# Shaping a nanobody against flagellar protein FliT

The starting design is a 116-residue nanobody that sits against a mostly helical surface of FliT, with its CDR2 loop at the center of the interface.

Starting nanobody: QLQLVESGGGLVQAGGSMRLSCAASGSITDKLMGWHRQAPGKQRELVAAIGRYLIIYDDSVKGRFTISRDNTKNTVYLQMNSLKVEDTAVYYCARIDVDGSIKTYWGQGTQVTVSS

FliT target: MNPLSLYESMNALSAQMVEAATACDWDRLTLLEKDCAGLVGMLDARDEPTLLTDAERTRKADLIRRILADDAEVRRHAEPWMAQVKLFLGGGARERTVRRAYGAHSGQ

This is the structural model for those sequences.
């Protein structure tokens, strides 16, 4: 497969990720991220070098710039939400950590 | 252990149709699943992939092949129409896991032969 098609698909996903983050649809954002990570895996798993024309190299660079800009936009919207989730999960993780340490101390 | 088992391959005349199936031993929900092919003397190439929000095709099969999934059966399909001699290859099912590190699981492959 031409790797340019994979970058085009990544840009389409990153644009949808911006939409999801803007709408505060965090469940959708999480699932979009899984698909994007899978595309990165497909790019890394390629065995064959692909010779790109000058036009194709220019298009690839443009797609990468757009994907990075979309990622930055997603992070700007998602960082407050991620901080909220961390506080929620951190409380549970801390409680489990204390319980584990308490149990280990009593067994020693 | 995840197992992927392809079926449906065989001999078909050019212009014909064939449907490949890939049965997974575990859940494929929210996983990126793909079909790859390897022709004799060539490197393995991606043919099509399907995720939750993503469907992609190689340009050489676009409009002729359709990838689909049935999450209740943990099965991925490749409907191949208007087959050409250049579609002759061993077709492999793949699952790409992105949990921690990226890892690809492969099936054993099924032979597709298109005669003119």
């Amino acid at each position: 497969m031409n790797p340019l098609s994979l970058y085009e698909s990544m840009n389409a996903l990153s644009a949808q990720m911006v939409e999801a983050a803007t709408a505060c649809d965090w469940d959708r954002l999480t699932l979009l991220e899984k698909d994007c990570a899978g595309l990165v895996g497909m790019l890394d798993a390629r065995d064959e070098p692909t010779l790109l024309t000058d036009a194709e190299r220019t298009r690839k660079a443009d797609l990468i710039r757009r994907i990075l800009a979309d990622d930055a936009e997603v992070r700007r919207h998602a960082e407050p939400w991620m901080a909220q989730v961390k506080l929620f999960l951190g409380g549970g993780a801390r409680e489990r950590t204390v319980r584990r340490a308490y149990g280990a101390h009593s067994g020693q | 252990q995840l197992q992927l088992v392809e079926s449906g391959g065989g001999l078909v005349q050019a212009g014909g149709s064939m449907r490949l199936s890939c049965a997974a031993s575990g859940s494929i929900t929210d996983k990126l699943m793909g079909w790859h092919r390897q022709a004799p003397g060539k490197q393995r190439e991606l043919v099509a992939a399907i995720g939750r929000y993503l469907i992609i095709y190689d340009d050489s099969v676009k409009g002729r092949f359709t990838i689909s999934r049935d999450n209740t059966k943990n099965t991925v399909y490749l409907q191949m129409n208007s087959l050409k001699v250049e579609d002759t290859a061993v077709y492999y099912c793949a699952r790409i896991d992105v949990d921690g590190s990226i890892k690809t699981y492969w099936g054993q492959g099924t032979q597709v032969t298109v005669s003119s």

Positions count from 1 along these sequences, not by Kabat or IMGT. In CDR2, Arg52, Tyr53 and Leu54 make backbone hydrogen bonds to FliT's Asp35. Nearby, the binder's Leu32, Leu46, Ala49 and Ile96 gather around target Met42, while its Leu46, Ile56 and Asp58 meet target Met1. Elsewhere, binder Asp30 rests on target Leu31, Val98 on target Ala37, and the framework's Gln43 on FliT's loop residues Asp47 and Glu48.

All structures here are predictions, and designs are ranked by a computational score, not by experiment. Each trial edits the best nanobody so far and is compared with it. In the close-ups, the old side chain is gray, the new one orange and the target's residues blue.

## 1. D58Y

Asp58, in the binder's CDR2, packs against Met1 at the very start of FliT. With tyrosine in its place, the prediction gave no confident pose, and the design ranked worse. A large neutral ring may be a poor substitute for a short acidic side chain beside the target's amino terminus.

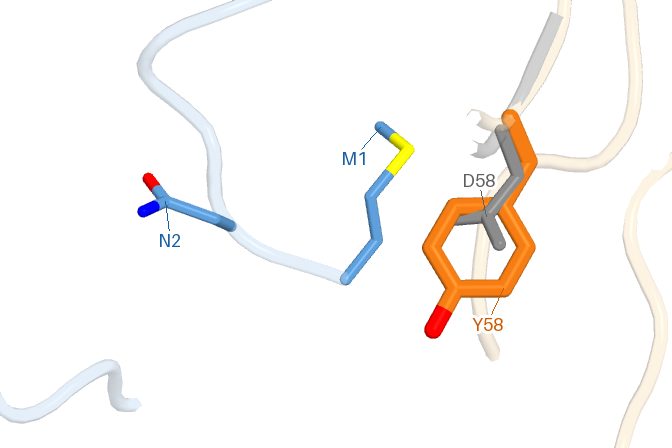
D58Y is shown with target Met1 and Asn2. Here and below, any dashes link polar atoms that lie close in one sampled model; only those that persist from model to model count as bonds in the text.

## 2. L54K

The binder's Leu54 lies against target Leu13, Asp35 and Leu39, and makes a backbone hydrogen bond to that aspartate. Swapping it for lysine left no confident pose, and the variant ranked worse. Although lysine might seem a good partner for Asp35, its charge would probably end up between the target's leucines, poorly exposed to water.

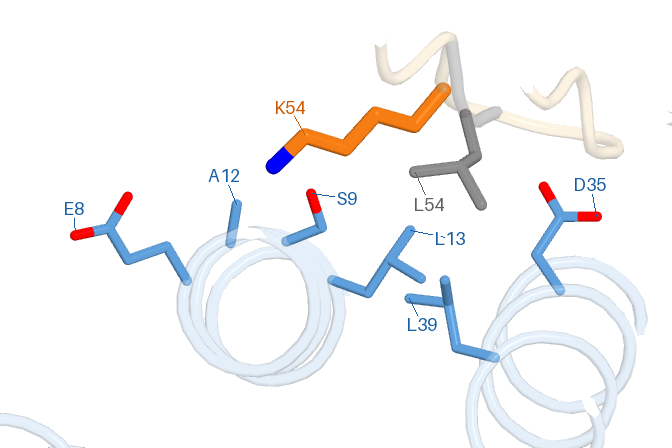
L54K is laid onto the earlier design's pose, with target Glu8, Ser9, Ala12, Leu13, Asp35 and Leu39.

## 3. R52T

Despite its length, the binder's Arg52 offered only a backbone hydrogen bond to target Asp35. Threonine kept that bond and also packed on target Leu31. The design ranked far better and became the new best. A short, branched side chain probably fits neatly against the leucine and may steady the loop, whereas arginine brought flexibility and a charge with no target partner.

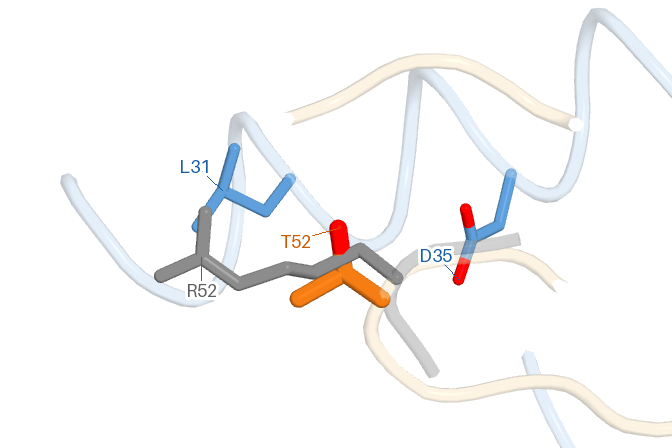
R52T is shown with target Leu31 and Asp35.

## 4. G51N, T52G and Y53R

Three CDR2 neighbors changed together. Gly51 barely touched FliT's Asp35, Thr52 packed on its Leu31, and Tyr53 lay across its Arg28, Leu31 and Leu32. The variant had no confident pose and ranked far worse. Glycine removes the threonine's packing surface, and arginine could repel target Arg28, but no single edit can be blamed.

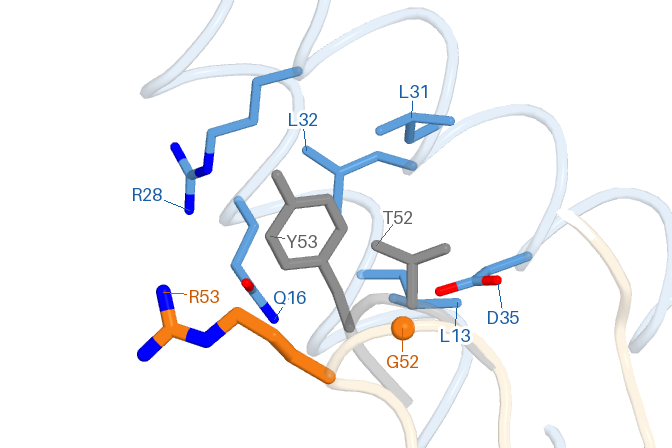
Y53R and T52G are laid onto the earlier design's pose, with target Leu13, Gln16, Arg28, Leu31, Leu32 and Asp35.

## 5. G51H

Here the binder's Gly51, which only grazes target Asp35, changed alone to histidine. No confident pose emerged, and the design ranked far worse. A residue can matter while touching very little: glycine may leave room for the loop to approach the helix, or allow a backbone shape that other residues resist.

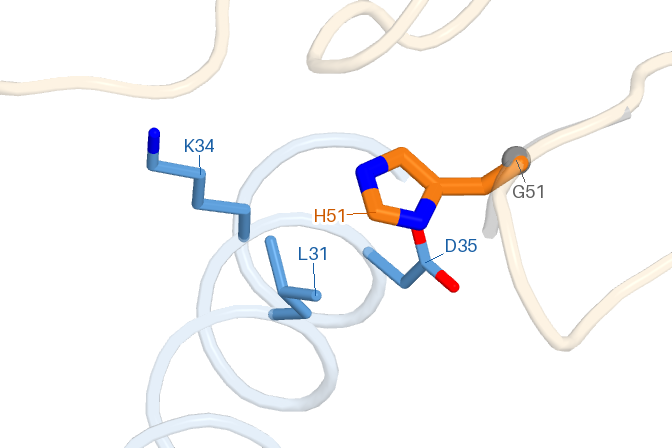
G51H is laid onto the earlier design's pose, with target Leu31, Lys34 and Asp35.

## 6. G51N, Y53E and L54I

This set replaced the binder's Gly51, beside target Asp35, along with Tyr53 and Leu54, which cover the surrounding leucines of FliT. The nanobody could not be placed confidently and ranked far worse. Losing the glycine could be enough, and glutamate seems ill suited to a leucine patch, though the effects cannot be separated.

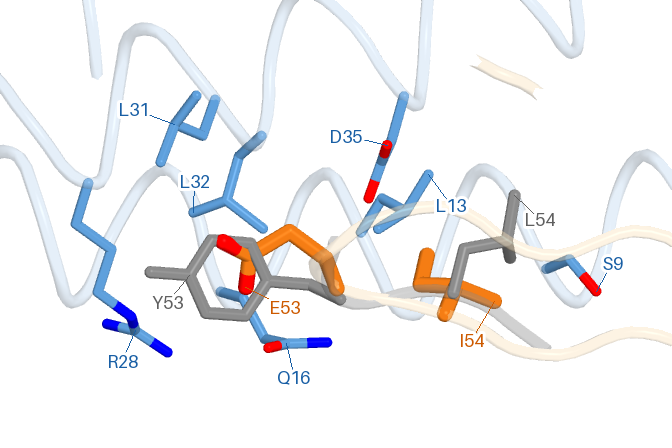
L54I and Y53E are laid onto the earlier design's pose, with target Ser9, Leu13, Gln16, Arg28, Leu31, Leu32 and Asp35.

## 7. Y57L, I96M and S101G

Of these binder residues, only Ile96 in CDR3 had a steady contact, with target Met42. Afterward, Met96 reached target Gly38 and Gly41 as well, Leu57 barely brushed target Met1, and Gly101 made no steady contact.

The design ranked better and took the lead. Flexible methionine can lie along the shallow surface that glycines leave on a helix, which is a tempting explanation. With three simultaneous edits, however, the most visible change need not be the one responsible.

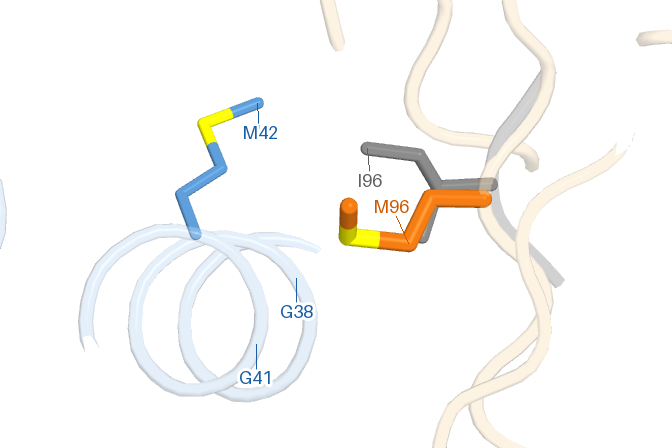
I96M is shown with target Gly38, Gly41 and Met42.

## 8. Y53L, L54T and I102G

The binder's Tyr53 and Leu54 covered the leucines around target Asp35, while Ile102 in CDR3 rested on target Gly41. Shrinking all three gave no confident pose, and the variant ranked far worse. A polar threonine among leucines or the loss of a CDR3 side chain could each contribute, but this trial isolates neither.

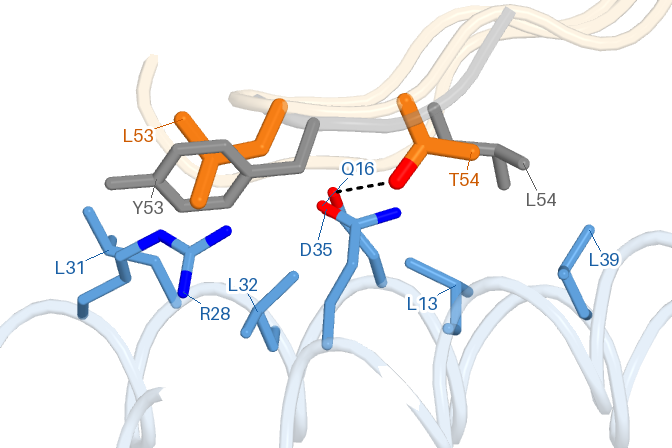
Y53L and L54T are shown with target Leu13, Gln16, Arg28, Leu31, Leu32, Asp35 and Leu39.

## 9. M96I

The binder's Met96, lying on target Gly38, Gly41 and Met42, went back to isoleucine. That kept the Gly38 and Met42 contacts and dropped Gly41, while binder Ile102 picked up target Val40. The design ranked about the same, so the best was unchanged. Either hydrophobic residue seems to serve, suggesting that the rise in trial 7 owed more to Y57L, S101G or both.

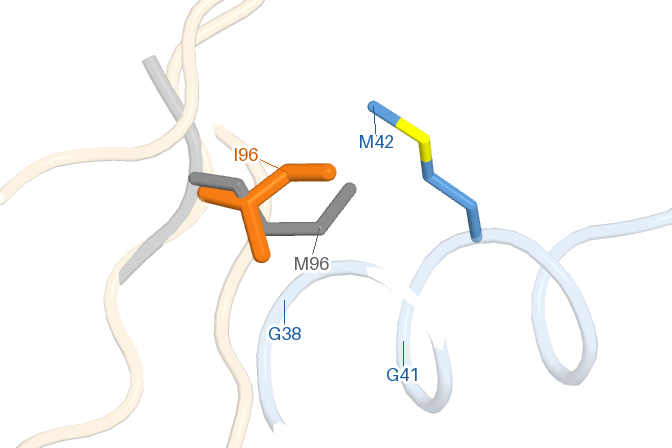
M96I is shown with target Gly38, Gly41 and Met42.

## 10. Y53F

This edit removes just the hydroxyl from binder Tyr53, which packs on target Arg28, Leu31 and Leu32. Phenylalanine preserved that packing and the backbone hydrogen bond to target Asp35, yet ranked worse. The contacts do not explain the drop, though the hydroxyl may suit a partly exposed site.

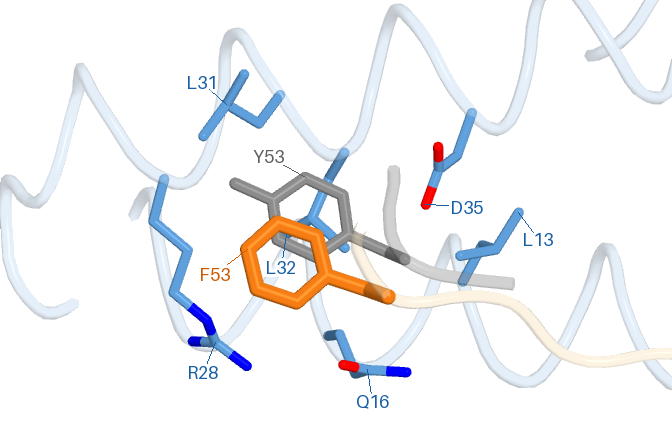
Y53F is shown with target Leu13, Gln16, Arg28, Leu31, Leu32 and Asp35.

## 11. D58F

The binder's Asp58, resting on target Met1, became phenylalanine. The ring still packed on Met1, but binder Met96 lost touch with target Gly41. The design ranked far worse. As with tyrosine, bulk replaced a negative charge, and the change over in CDR3 suggests that the nanobody may have shifted slightly.

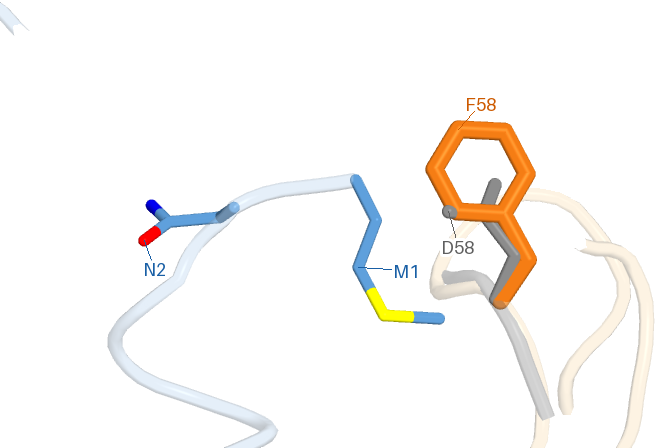
D58F is shown with target Met1 and Asn2.

## 12. I56L

In the current best, Ile56 of CDR2 touches target Met1, Leu6, Ser9 and Leu39. Leucine kept Met1 and traded the others for target Ser5, while binder Leu54 lost target Leu13. The variant ranked about the same and did not displace the best. Similar size and hydrophobicity may matter more here than the exact partners.

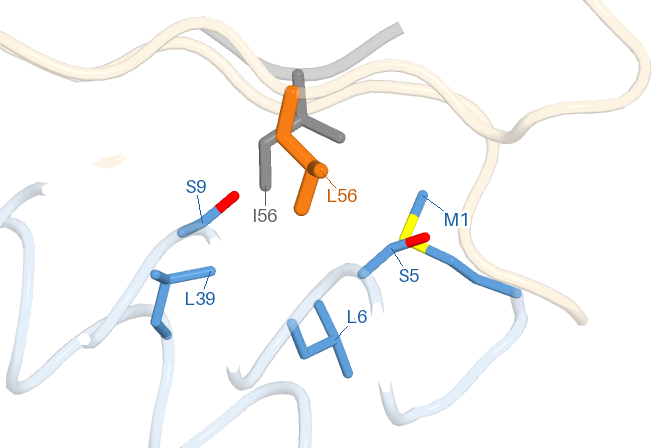
I56L is shown with target Met1, Ser5, Leu6, Ser9 and Leu39.

## 13. L32V, Y53L and L54V

The binder's Leu32, in CDR1, packed on target Gly38 and Met42, while Tyr53 and Leu54 flanked target Asp35. After the edits, Val32 touched target Asp35 and Gly38, Leu53 kept the tyrosine's contacts, and Val54 gave up target Leu39. Target Leu6 passed from binder Ile56 to Leu46, and binder Met96 lost target Gly38.

The design ranked about the same, leaving the best in place. Nonpolar replacements apparently preserve the overall fit, although a level result can hide opposing effects.

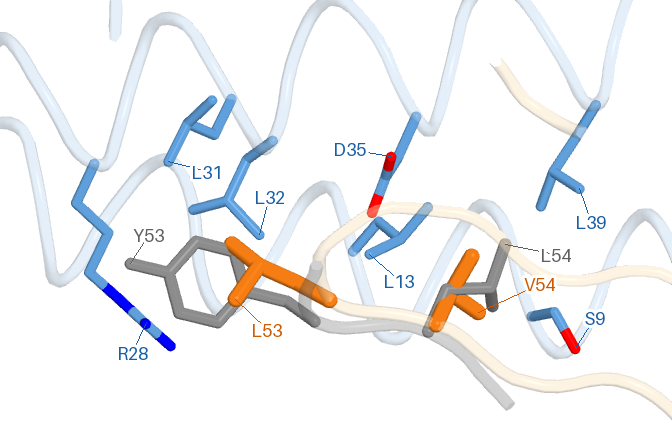
Y53L and L54V are shown with target Ser9, Leu13, Arg28, Leu31, Leu32, Asp35 and Leu39.

## 14. L54V

The binder's Leu54, against target Leu13, Asp35 and Leu39, now changed alone. Valine packed on Leu13 and Asp35 but no longer showed the backbone hydrogen bond. Binder Leu32 took up target Leu39, and binder Ile56 lost target Leu6.

The design ranked better and became the new best. The contacts alone do not explain this, but compact valine favors an extended backbone and may seat the loop more comfortably. The result also suggests that L32V and Y53L together offset its benefit in trial 13.

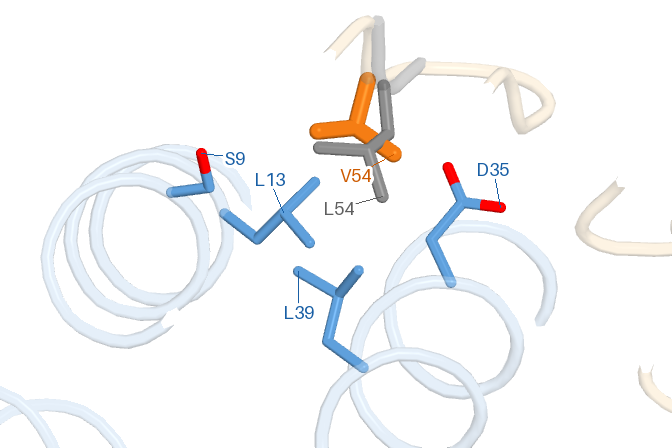
L54V is shown with target Ser9, Leu13, Asp35 and Leu39.

## 15. T52H

The binder's Thr52 packs on target Leu31 and makes a backbone hydrogen bond to target Asp35. Histidine retained both interactions, but the design ranked worse. The unchanged contacts offer no reason. Since arginine also ranked below threonine, this position probably prefers a small, branched side chain.

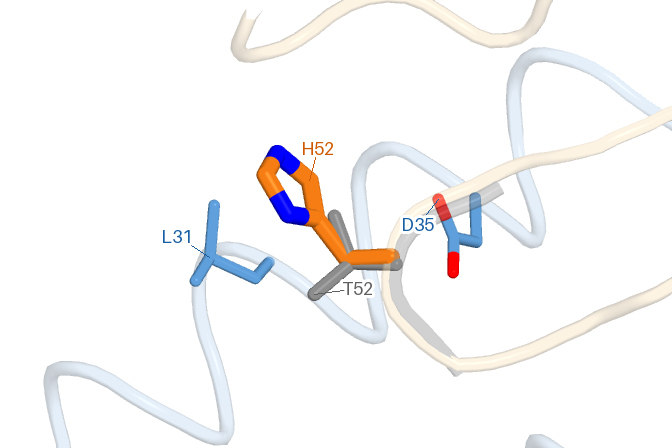
T52H is shown with target Leu31 and Asp35.

## 16. D58T

Threonine replaced the binder's Asp58, which was packed against target Met1. The new side chain barely reached Met1, and the variant ranked worse. Threonine is small, so bulk cannot account for every result here. All three replacements remove a negative charge, which might complement FliT's amino terminus, although no salt bridge was seen there.

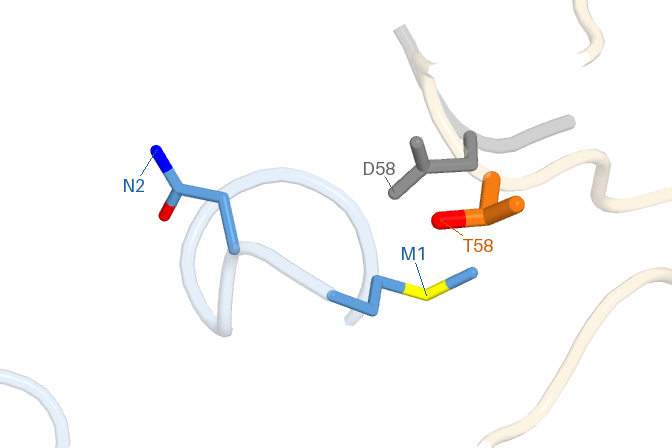
D58T is shown with target Met1 and Asn2.

## 17. I56P

The binder's Ile56, now touching target Met1, Ser9 and Leu39, became proline. There was no confident pose, and the design ranked far worse. Leucine was tolerated here, so the likely trouble is the backbone: proline restricts its angles and lacks an amide hydrogen, which could distort CDR2.

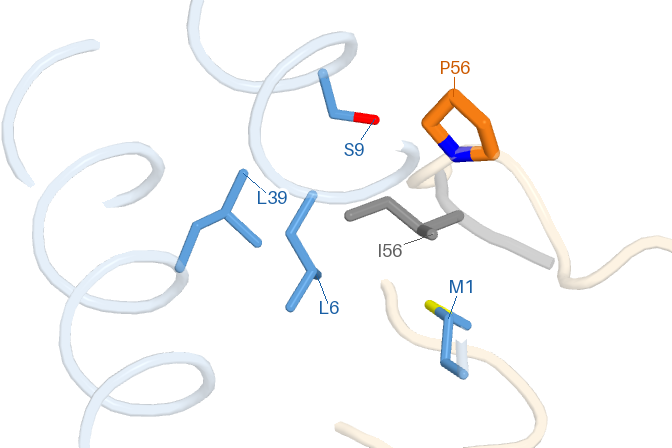
I56P is laid onto the earlier design's pose, with target Met1, Leu6, Ser9 and Leu39.

## What FliT wants from a binder

The best design overall came from trial 14. It differs from the start by R52T, L54V, Y57L, I96M and S101G, ranks far better, and has a confident predicted interface.

Final nanobody: QLQLVESGGGLVQAGGSMRLSCAASGSITDKLMGWHRQAPGKQRELVAAIGTYVIILDDSVKGRFTISRDNTKNTVYLQMNSLKVEDTAVYYCARMDVDGGIKTYWGQGTQVTVSS

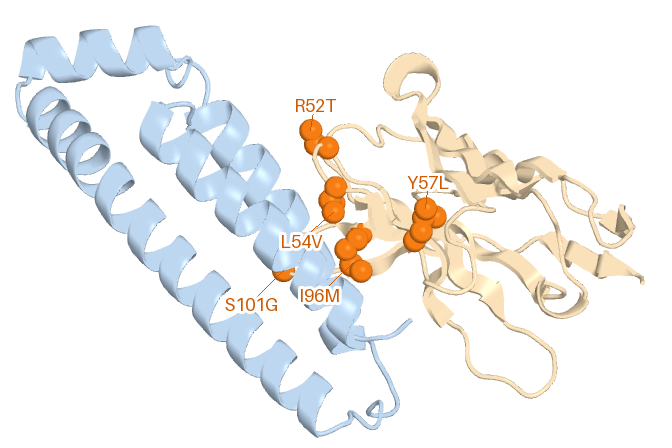
The whole final complex is shown with the target pale blue, the binder pale orange and side chains that differ from the start as orange spheres.

The predictions favor a compact CDR2 that makes backbone hydrogen bonds to target Asp35 and covers the neighboring leucines. On the binder, that means glycine at 51, threonine at 52, tyrosine at 53 and a small hydrophobic residue, preferably valine, at 54. Toward target Met1, they favor isoleucine or leucine at 56 and aspartate at 58.

A second patch surrounds target Met42 with the binder's Leu32, Leu46, Ala49 and Met96, where isoleucine ranked similarly. Binder Val98 and Ile102 extend the packing along the same helix. Binder Asp30 forms a salt bridge with target Lys34, and Gln43 hydrogen bonds to target Glu48, though neither position was varied.

The changes to avoid in the binder are bulk at 51 or 52, a charge at 54, proline at 56 and loss of the aspartate at 58. Fit appears to matter more than the length of the contact list, since a smaller side chain with fewer partners sometimes ranked higher.